# Shaping an antibody interface against a VRR-NUC domain-containing protein

The target was a VRR-NUC domain-containing protein: MREKVVEQKLVSEVKKRGGICPKWVSPSFGGVPDRLVFLPKGKFGMVEVKAPGGKPRLLQVTRHKMFDGLGFKVHVLDSIEKIGEVLDAIETT

The starting binder was an antibody Fv: VH: EVQLVESGGGLVQPKGSLKLSCAASGFTFSSYFMNWVRQAPGKGLEWVARIFPKSLVYATYYADSVKDRFTISRDDSQSMLYLQMNNLKTEDTAMYYCVRMDLIDLGPPLLNYFDYWGQGTLVTVSA VL: DIQMTQSTSSLSASLGDRVTISCRASQDIDNDLNWYQQKPDGTVKVLIYYTDRLYSGVPSRFSGSGSGTDYSLTISNLEQEDIATYFCQQEYSVSSTFGGGTKLEIK

Here is the predicted structure of the unmutated complex.
């Protein structure tokens, strides 16, 4: 329930900024982030939407750090209040 | 040929600090995940901390029992793994093992296991 | 954290016997389960990874099985060198945990 609300708000806020926020499904490369964020002027980021608490899966963390090591940031989003700062960070890349 | 040699254990009082070292040889240290595992006398194995290779941004993770007190680090140029232990407690008394983690990415699954273990270094925390 | 339970803490068997050591996870761990052997001298070696995959050089009398929350290690045709403590480990979470161990003695 919480993740679905946060995810829906993220998609809406990306649209307000003139972007698109497709869901990423990759069966052959597991543990990828939930969403891709494309914003005007070629700005790109990846977003993992998480419920608060709990320990992450090793598979997901390993994937996120693989992207980070290549220079592609994976933003972890666990609340509606953080959406603005995540999108601002993506716009400044 | 793979060797992991721990050092720096000893007797320390509660609330004290100690830094453990692990000298690695016989493999490309910089490419491997590294861990610390401990075993209290007469008890089982407990994972303590892990550090990712440089390609995975040296990410670190800790067991809840040691979080904010212990710091894992590595020096790839010297093939050294470290564990800085602060605010030590009697329950930290254990043999501390330096452990290499092999990882084979089949995408899923992620195949990973602790394939080489050092002989350990003993840490005793006693008033 | 994911709790790993080995309900049998110690076990005696005869040479040539077949024994099974159980391990239960507090949640589904999607087969991310390894088995380790600790000899009396403290030496630790990996036997089985990802539930049922035999590590290189490990005798085929060792095998693993299970899924979900329930896993087991089977040792057939017990030999003297199999005197050890056996630990299961989950690697599903970034925070790994071990079972409490099962000490195997040969009578």
């Amino acid at each position: 329930m919480r993740e679905k609300v946060v995810e829906q708000k993220l998609v809406s806020e990306v649209k307000k900024r003139g972007g698109i926020c497709p869901k990423w499904v990759s069966p052959s490369f597991g543990g990828v982030p939930d969403r891709l964020v494309f914003l005007p002027k070629g700005k790109f980021g990846m977003v993992e939407v998480k419920a608060p608490g709990g320990k992450p899966r090793l598979l997901q963390v390993t994937r996120h750090k693989m992207f980070d090591g290549l220079g592609f940031k994976v933003h972890v989003l666990d609340s509606i209040e953080k959406i603005g700062e995540v999108l601002d960070a993506i716009e400044t890349t | 040929e793979v060797q992991l040699v721990e050092s720096g254990g000893g007797l320390v009082q509660p609330k004290g600090s100690l830094k453990l070292s692990c000298a690695a040889s016989g493999f490309t240290f910089s490419s491997y995940f590294m861990n610390w595992v401990r075993q209290a006398p007469g008890k089982g194995l407990e994972w303590v901390a892990r550090i990712f290779p440089k390609s995975l941004v040296y990410a670190t993770y800790y067991a809840d029992s040691v979080k904010d007190r212990f710091t894992i680090s590595r020096d790839d140029s010297q093939s050294m793994l470290y564990l800085q232990m602060n605010n030590l407690k009697t329950e930290d008394t254990a043999m501390y093992y330096c452990v290499r983690m092999d990882l084979i990415d089949l995408g899923p699954p992620l195949l990973n296991y602790f394939d080489y273990w050092g002989q350990g270094t003993l840490v005793t925390v006693s008033a | 954290d994911i709790q790993m339970t080995q309900s049998t803490s110690s076990l005696s068997a005869s040479l040539g016997d077949r024994v099974t050591i159980s391990c239960r996870a507090s949640q589904d761990i999607d087969n991310d389960l390894n088995w380790y052997q600790q000899k009396p001298d403290g030496t630790v070696k990996v036997l089985i990874y990802y539930t049922d995959r035999l590590y290189s050089g490990v005798p085929s009398r060792f095998s693993g099985s299970g899924s979900g929350t329930d896993y087991s290690l089977t040792i057939s045709n017990l030999e003297q060198e199999d005197i050890a403590t056996y630990f299961c480990q989950q690697e599903y979470s970034v925070s790994s945990t071990f079972g409490g161990g099962t000490k195997l003695e040969i009578k």

The site comprised a target loop, Pro27 to Gly30, and a stretch running from Lys55 into a helix as far as Gly69. The antibody's CDR-L3 lay along Lys55 to Leu58, CDR-H3 reached between the helix and Gly30, and CDR-H2 surrounded Lys65. Numbering is sequential along each chain, and residues without a chain label belong to the target.

All structures and binding outcomes were predictions drawn from a modeled interface, and none was measured. Each trial altered the best design so far, called the incumbent, and only improvements were carried forward.

## The loops around Arg57, Leu58 and Arg63

Trial 1 combined heavy-chain P109K with light-chain E91Y. The proline had no steady target contact, and the glutamate only grazed Leu58. In the model, the changes seemed to help, and this design became the incumbent. The tyrosine packed against Leu58, heavy-chain Pro108 met Ser28, and heavy-chain Leu110 exchanged Leu58 for Arg63. Altered packing may have outweighed placing the lysine near the similarly charged Arg57, but neither change could be credited alone.

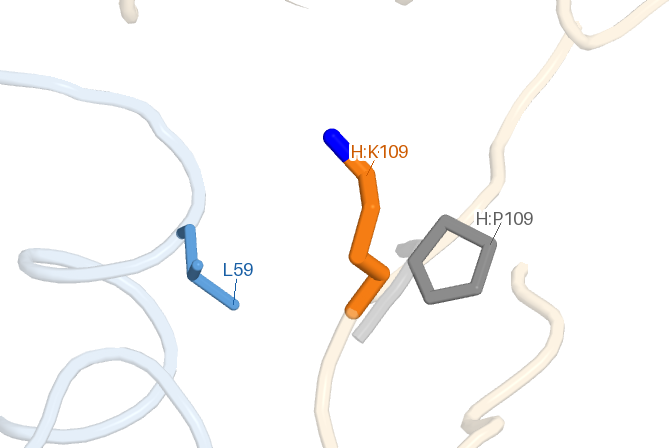
Heavy-chain P109K is shown with target Leu59, with the old side chain gray, the new one orange and the target blue. Only one of the repeated predictions is pictured each time, with dashes for its possible hydrogen bonds; the text goes by what most predictions agree on, which may be fewer bonds.

Trial 2 paired heavy-chain V57G with light-chain V94Y. The first valine touched Asp68, and the second touched Pro56, Leu58 and Val61. Once the changes were introduced, the predicted interaction weakened. Glycine lost Asp68, while tyrosine kept a backbone hydrogen bond to Pro56 but traded Val61 for Lys55. The large ring may have disturbed CDR-L3, where neighbors lost packing with Leu58 and a hydrogen bond to Arg57.

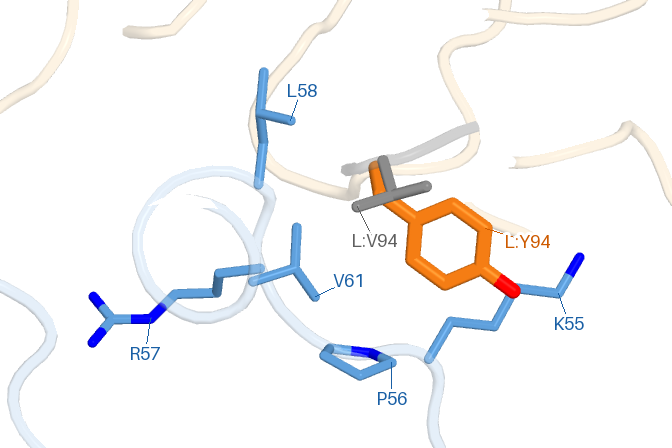
Light-chain V94Y is shown with target Lys55 to Leu58 and Val61.

Trial 3 introduced heavy-chain F33Q and G107D with light-chain Y92Q. The phenylalanine brushed Thr62, the glycine backbone hydrogen-bonded to Gly30 and Arg63, and the tyrosine bonded to Arg57 and the Leu58 backbone. This sequence was predicted to bind far more loosely. Aspartate gained Phe29 and a salt bridge to Arg63 but lost both backbone bonds, and light-chain Gln92 released Arg57. The new charge pair apparently could not repay those losses.

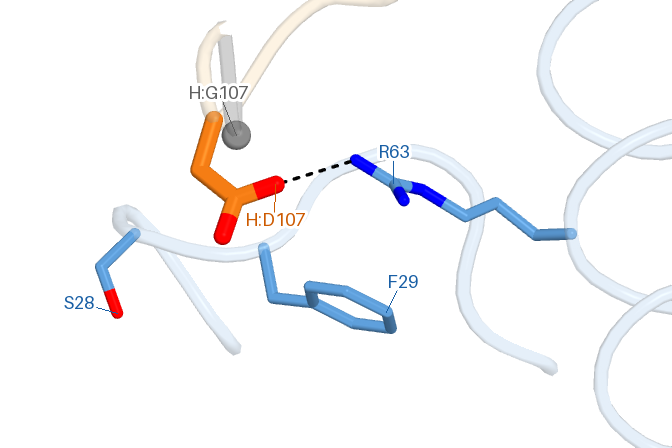
Heavy-chain G107D is shown with target Ser28, Phe29 and Arg63.

Trial 4 made heavy-chain L110I and L111E. The first leucine lay against Leu59, Thr62 and Arg63, while the second had no lasting contact. Predicted affinity, with the incumbent as reference, was roughly maintained. Isoleucine packed against Leu58 and Leu59, and glutamate stayed free of the target, suggesting that one hydrophobic contact patch had substituted for another.

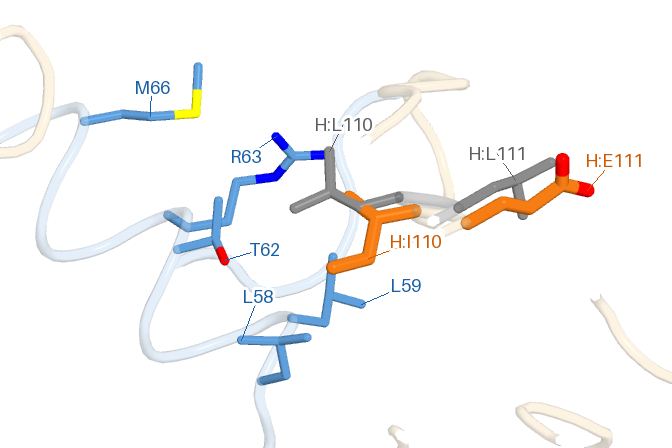
Heavy-chain L110I and L111E are shown with target Leu58, Leu59, Thr62 and Arg63.

Trial 5 combined heavy-chain G107N and light-chain Y92P, replacing the glycine bonded to Gly30 and Arg63 and the tyrosine holding Arg57. The changes seemed to hurt predicted binding greatly. Asparagine touched Phe29 and hydrogen-bonded to Arg63, but the Gly30 bond disappeared. Proline retained the backbone bond to Leu58 and lost Arg57. Loosening both loops together probably accounted for the decline.

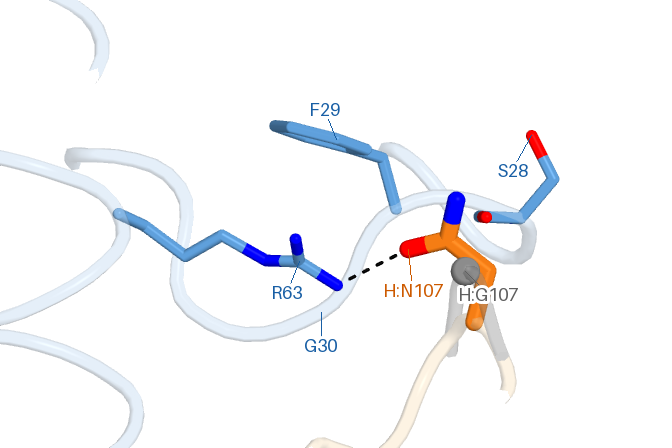
Heavy-chain G107N is shown with target Ser28 to Gly30 and Arg63.

## The flanks at Lys65 and Lys55

Trial 6 made heavy-chain F52Y, L56S and G107A. The phenylalanine covered Val61, Thr62 and Lys65, the leucine touched Lys65 and Met66, and the glycine bonded to Gly30 and Arg63. With these changes in place, the modeled interaction weakened sharply. No reliable pose emerged, so contacts could not explain the result.

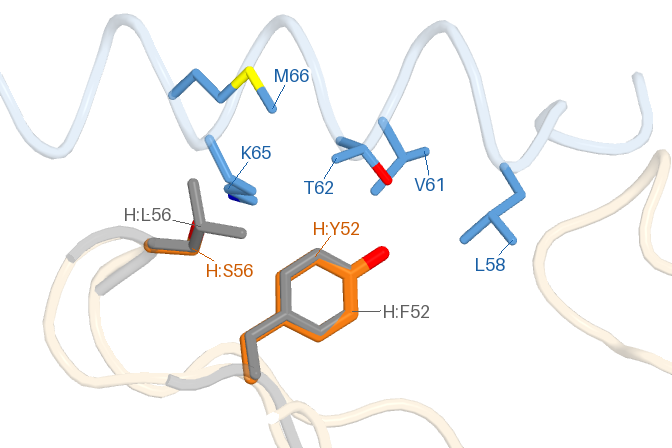
Heavy-chain F52Y and L56S, laid onto the incumbent's pose, are shown with target Val61, Thr62, Lys65 and Met66.

Trial 7 introduced light-chain S93M and V94E. The serine skimmed Pro56 to Leu58, and the valine rested on Pro56, Leu58 and Val61. The sequence was predicted to bind about as tightly as the incumbent. Methionine reached Lys55 and Arg57, and heavy-chain Asn112 met Leu58. Glutamate kept the Pro56 backbone bond but lost Val61, while light-chain Tyr92 lost its bond to Arg57. Gains and losses may have canceled.

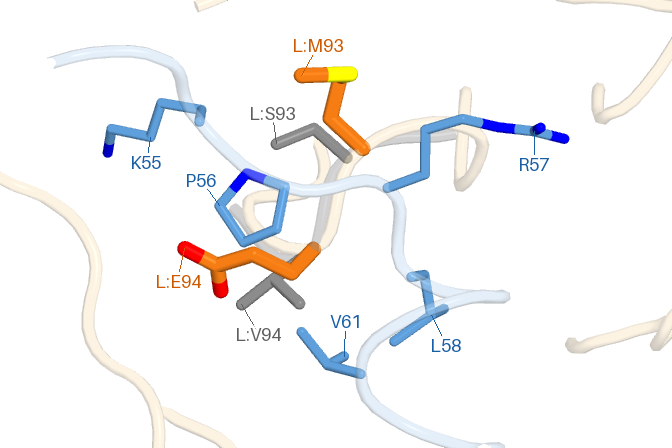
Light-chain S93M and V94E are shown with target Lys55 to Leu58 and Val61.

## The helix face at Leu59, Thr62 and Arg63

Trial 8 paired heavy-chain L110D with light-chain Y92K. The leucine contacted Leu59, Thr62 and Arg63, and the tyrosine held Arg57. Computed affinity decreased relative to the incumbent. Aspartate formed a salt bridge with Arg63 but lost Thr62, while lysine lay against Arg57 without the hydrogen bond. Plausibly, a carboxylate suited this partly nonpolar face poorly, or the lysine was repelled by Arg57.

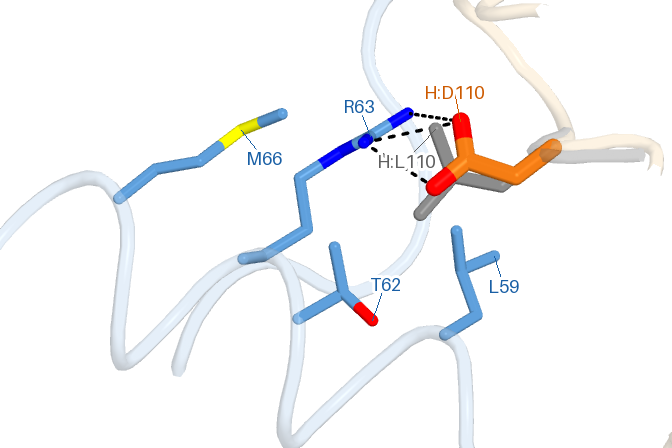
Heavy-chain L110D is shown with target Leu59, Thr62, Arg63 and Met66.

Trial 9 combined heavy-chain K109G and L110F with light-chain Y91S. The lysine sat near Arg57, the leucine on the helix face and the tyrosine against Leu58. The changes seemed to do little to predicted binding. Phenylalanine added Leu58 and Met66, glycine removed the like-charge pairing, and serine scarcely reached Leu58. Broader packing at one position may have offset thinner packing at another.

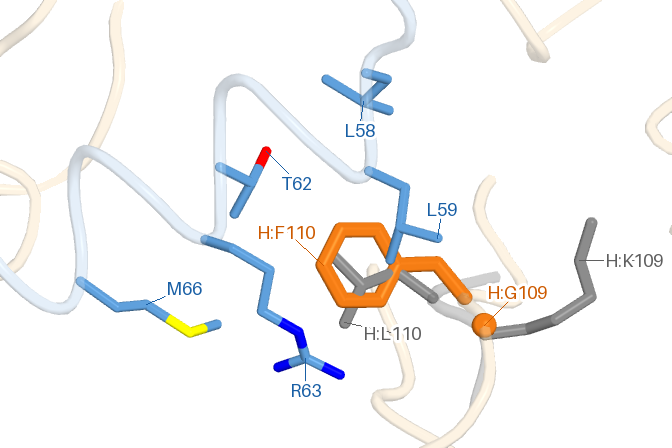
Heavy-chain K109G and L110F are shown with target Leu58, Leu59, Thr62, Arg63 and Met66.

## Along the helix from Leu58 to Asp68

Trial 10 made heavy-chain V57Q with light-chain Y91V and S93W. The original residues respectively touched Asp68, packed against Leu58 and grazed Pro56 to Leu58. Once they were replaced, the predicted interaction persisted essentially unaltered. Glutamine bonded to the Lys65 backbone and tryptophan covered Lys55 to Arg57. These gains were perhaps balanced by the new valine's faint contact with Leu58 and the separation of heavy-chain Leu110 from Arg63.

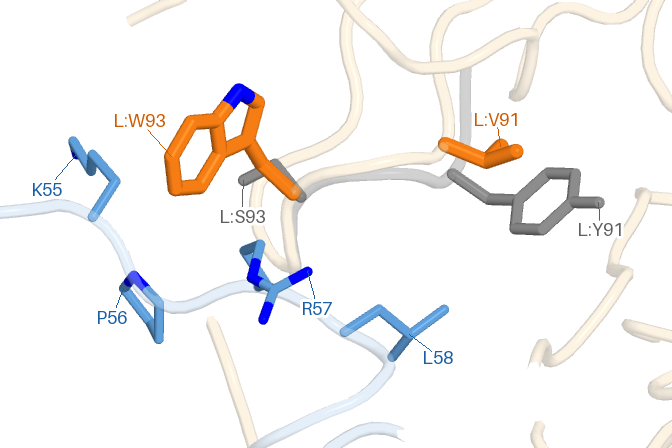
Light-chain Y91V and S93W are shown with target Lys55 to Leu58.

Trial 11 paired heavy-chain L56I with light-chain V94T. The leucine contacted Lys65 and Met66, and the valine contacted Pro56, Leu58 and Val61. This sequence was expected to bind more loosely. Both replacements kept their partners, although light-chain Tyr91 lost its packing with Leu58 and heavy-chain Lys109 left Arg57. The contacts offered no clear explanation.

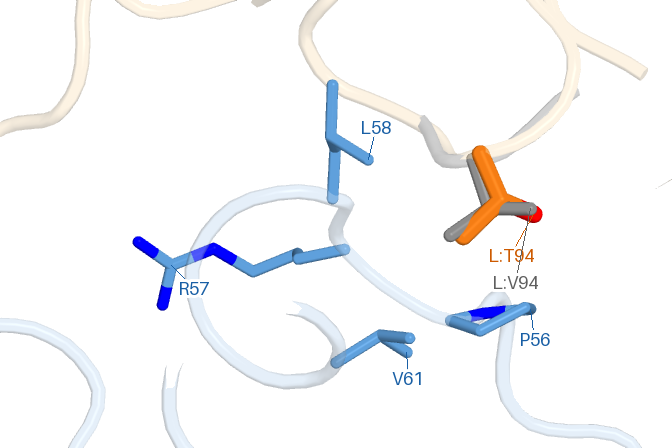
Light-chain V94T is shown with target Pro56 to Leu58 and Val61.

Trial 12 introduced heavy-chain D105N and L110G. The aspartate formed a salt bridge with Arg63, which the leucine also touched, along with Leu59 and Thr62. Predicted affinity fell below the incumbent's. Asparagine made no steady contact, glycine only brushed Leu59, and the Gly30 bond shifted from heavy-chain Gly107 to heavy-chain Pro108. Removing both charge pairing and packing probably loosened the hold of CDR-H3.

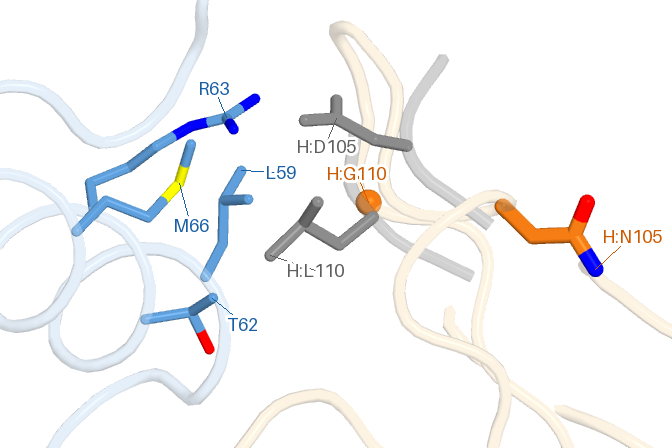
Heavy-chain D105N and L110G are shown with target Leu59, Thr62, Arg63 and Met66.

Trial 13 combined heavy-chain V57G with light-chain Y91S and V94I. The old side chains rested on Asp68, on Leu58, and on Pro56, Leu58 and Val61, respectively. In the model, the changes seemed to make little difference. Glycine and serine gave up their packing, but isoleucine preserved all its predecessor's contacts and heavy-chain Asn112 reached Leu58. The tolerance of V57G here pointed toward V94Y as the likelier liability in trial 2.

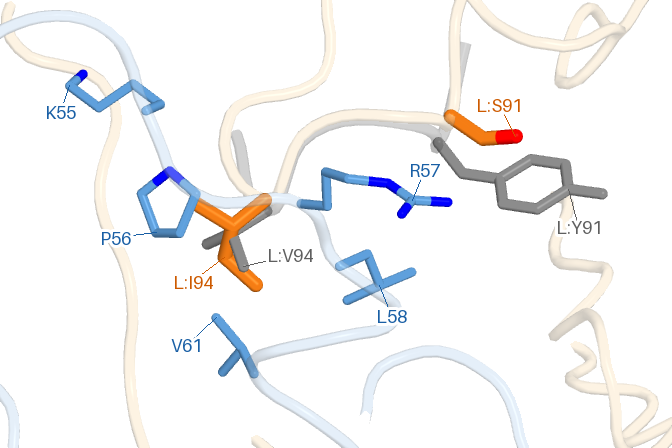
Light-chain Y91S and V94I are shown with target Lys55 to Leu58 and Val61.

Trial 14 paired heavy-chain V57G with the light-chain reversion Y91E, again replacing side chains on Asp68 and Leu58. After these changes, the computed interaction remained much the same. Both packing contacts faded, while heavy-chain Phe52 picked up Leu58. Neither replaced side chain appeared essential, which cautioned against attributing the gain in trial 1 to the tyrosine.

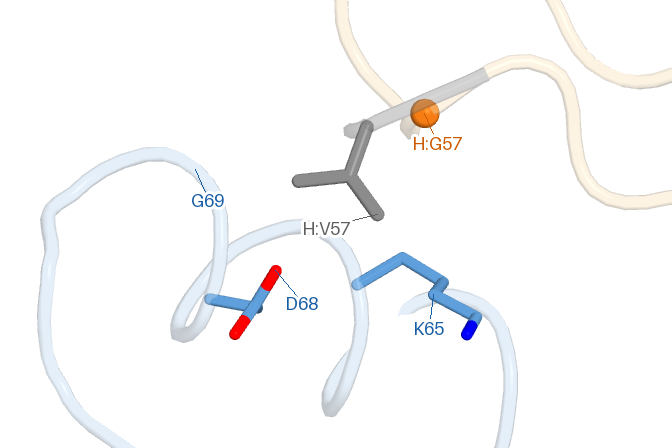
Heavy-chain V57G is shown with target Lys65, Asp68 and Gly69.

Trial 15 made heavy-chain L56T, A59L and L110W. The first leucine touched Lys65 and Met66, the alanine touched Lys65, and the second leucine covered Leu59, Thr62 and Arg63. The sequence was predicted to bind far more loosely. It could not be placed on the target with confidence, so crowding by the larger side chains remained only a conjecture.

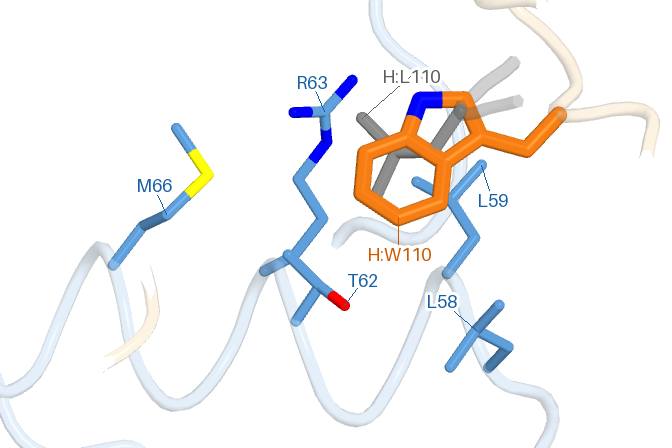
Heavy-chain L110W is shown with target Leu58, Leu59, Thr62, Arg63 and Met66.

## CDR-H3 between the helix and Gly30

Trial 16 combined heavy-chain D102Y and L110I with light-chain Y91M. The aspartate had no steady target contact, the leucine covered Leu59, Thr62 and Arg63, and the tyrosine touched Leu58. Predicted affinity increased, and this design became the incumbent. Isoleucine kept the same three partners, methionine grazed Leu58, and heavy-chain Asn112 packed against Leu58. Heavy-chain Tyr102 made no lasting contact. An indirect effect on loop shape was possible, but the contacts did not identify a cause.

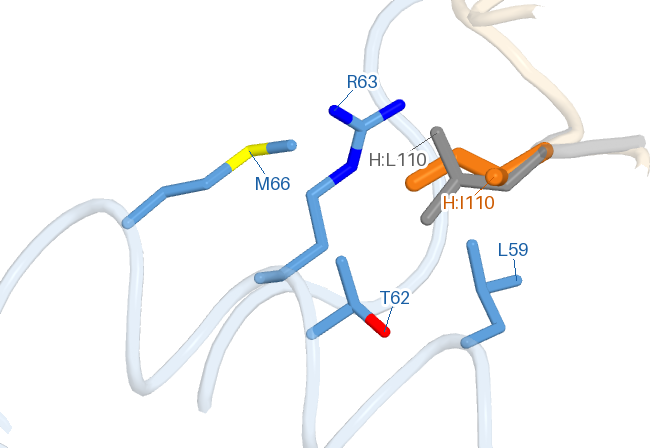
Heavy-chain L110I is shown with target Leu59, Thr62, Arg63 and Met66.

Trial 17 introduced heavy-chain G107Y and I110H, replacing the glycine bonded to Gly30 and Arg63 and the isoleucine on the helix face. The changes seemed to hurt modeled binding severely. Tyrosine kept both backbone bonds and added Phe29, while histidine added Met66 and a hydrogen bond to Arg63. Heavy-chain Pro108 lost Ser28. These contacts hardly explained so large a decline, though loop strain or burial of the polar histidine might have contributed.

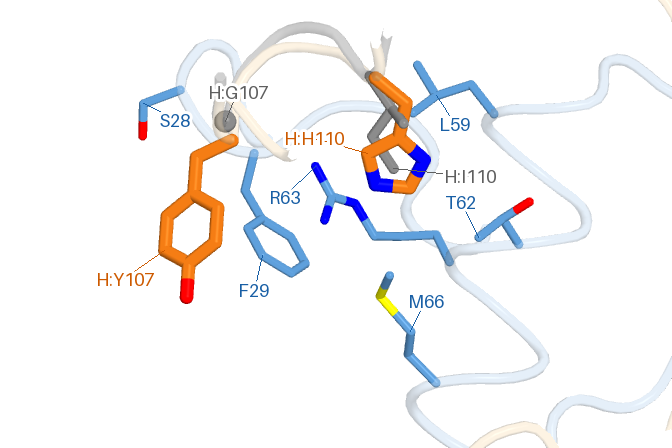
Heavy-chain G107Y and I110H are shown with target Ser28, Phe29, Leu59, Thr62, Arg63 and Met66.

## The whole interface

The best design came from trial 16 and differed from the start by heavy-chain D102Y, P109K and L110I and light-chain E91M. It was predicted to bind far better than the starting antibody, with moderate confidence in the modeled interface.

Its sequence was: VH: EVQLVESGGGLVQPKGSLKLSCAASGFTFSSYFMNWVRQAPGKGLEWVARIFPKSLVYATYYADSVKDRFTISRDDSQSMLYLQMNNLKTEDTAMYYCVRMYLIDLGPKILNYFDYWGQGTLVTVSA VL: DIQMTQSTSSLSASLGDRVTISCRASQDIDNDLNWYQQKPDGTVKVLIYYTDRLYSGVPSRFSGSGSGTDYSLTISNLEQEDIATYFCQQMYSVSSTFGGGTKLEIK

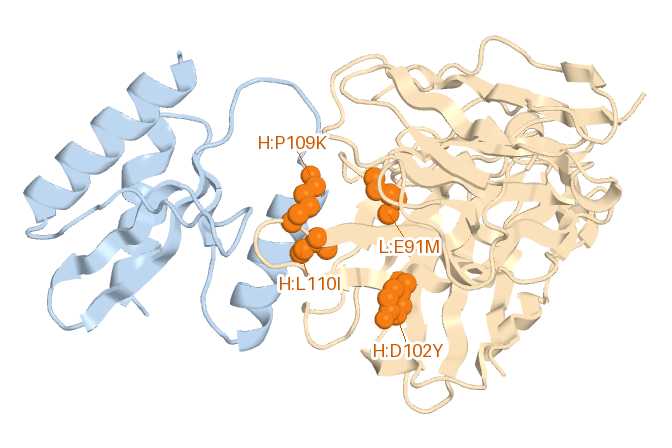
The final complex is shown with the target pale blue, the binder pale orange and the side chains that differ from the start as orange spheres.

The predictions favored a CDR-H3 that held Arg63 and its surroundings through heavy-chain Asp105 for the salt bridge, heavy-chain Gly107 for backbone bonds, and a hydrophobic side chain at heavy-chain position 110. Leucine, isoleucine and phenylalanine were accommodated there, whereas designs with aspartate, glycine, histidine or tryptophan fared worse. Every design replacing heavy-chain Gly107 fared far worse, although, as throughout, other changes came with it.

In CDR-L3, the predictions favored light-chain Tyr92 against Arg57 and valine or isoleucine at light-chain position 94, where glutamate was also tolerated alongside S93M. Tyrosine and threonine there appeared only in poorer designs. Heavy-chain Phe52, Leu56 and Ala59 were best left around Lys65, while heavy-chain position 57 and light-chain positions 91 and 93 accepted variety. The salt bridges from heavy-chain Asp64 and light-chain Asp1 to Lys55 went untested. Overall, the predictions favored preserving backbone bonds and hydrophobic packing, and avoiding their exchange for new polar contacts to Arg63.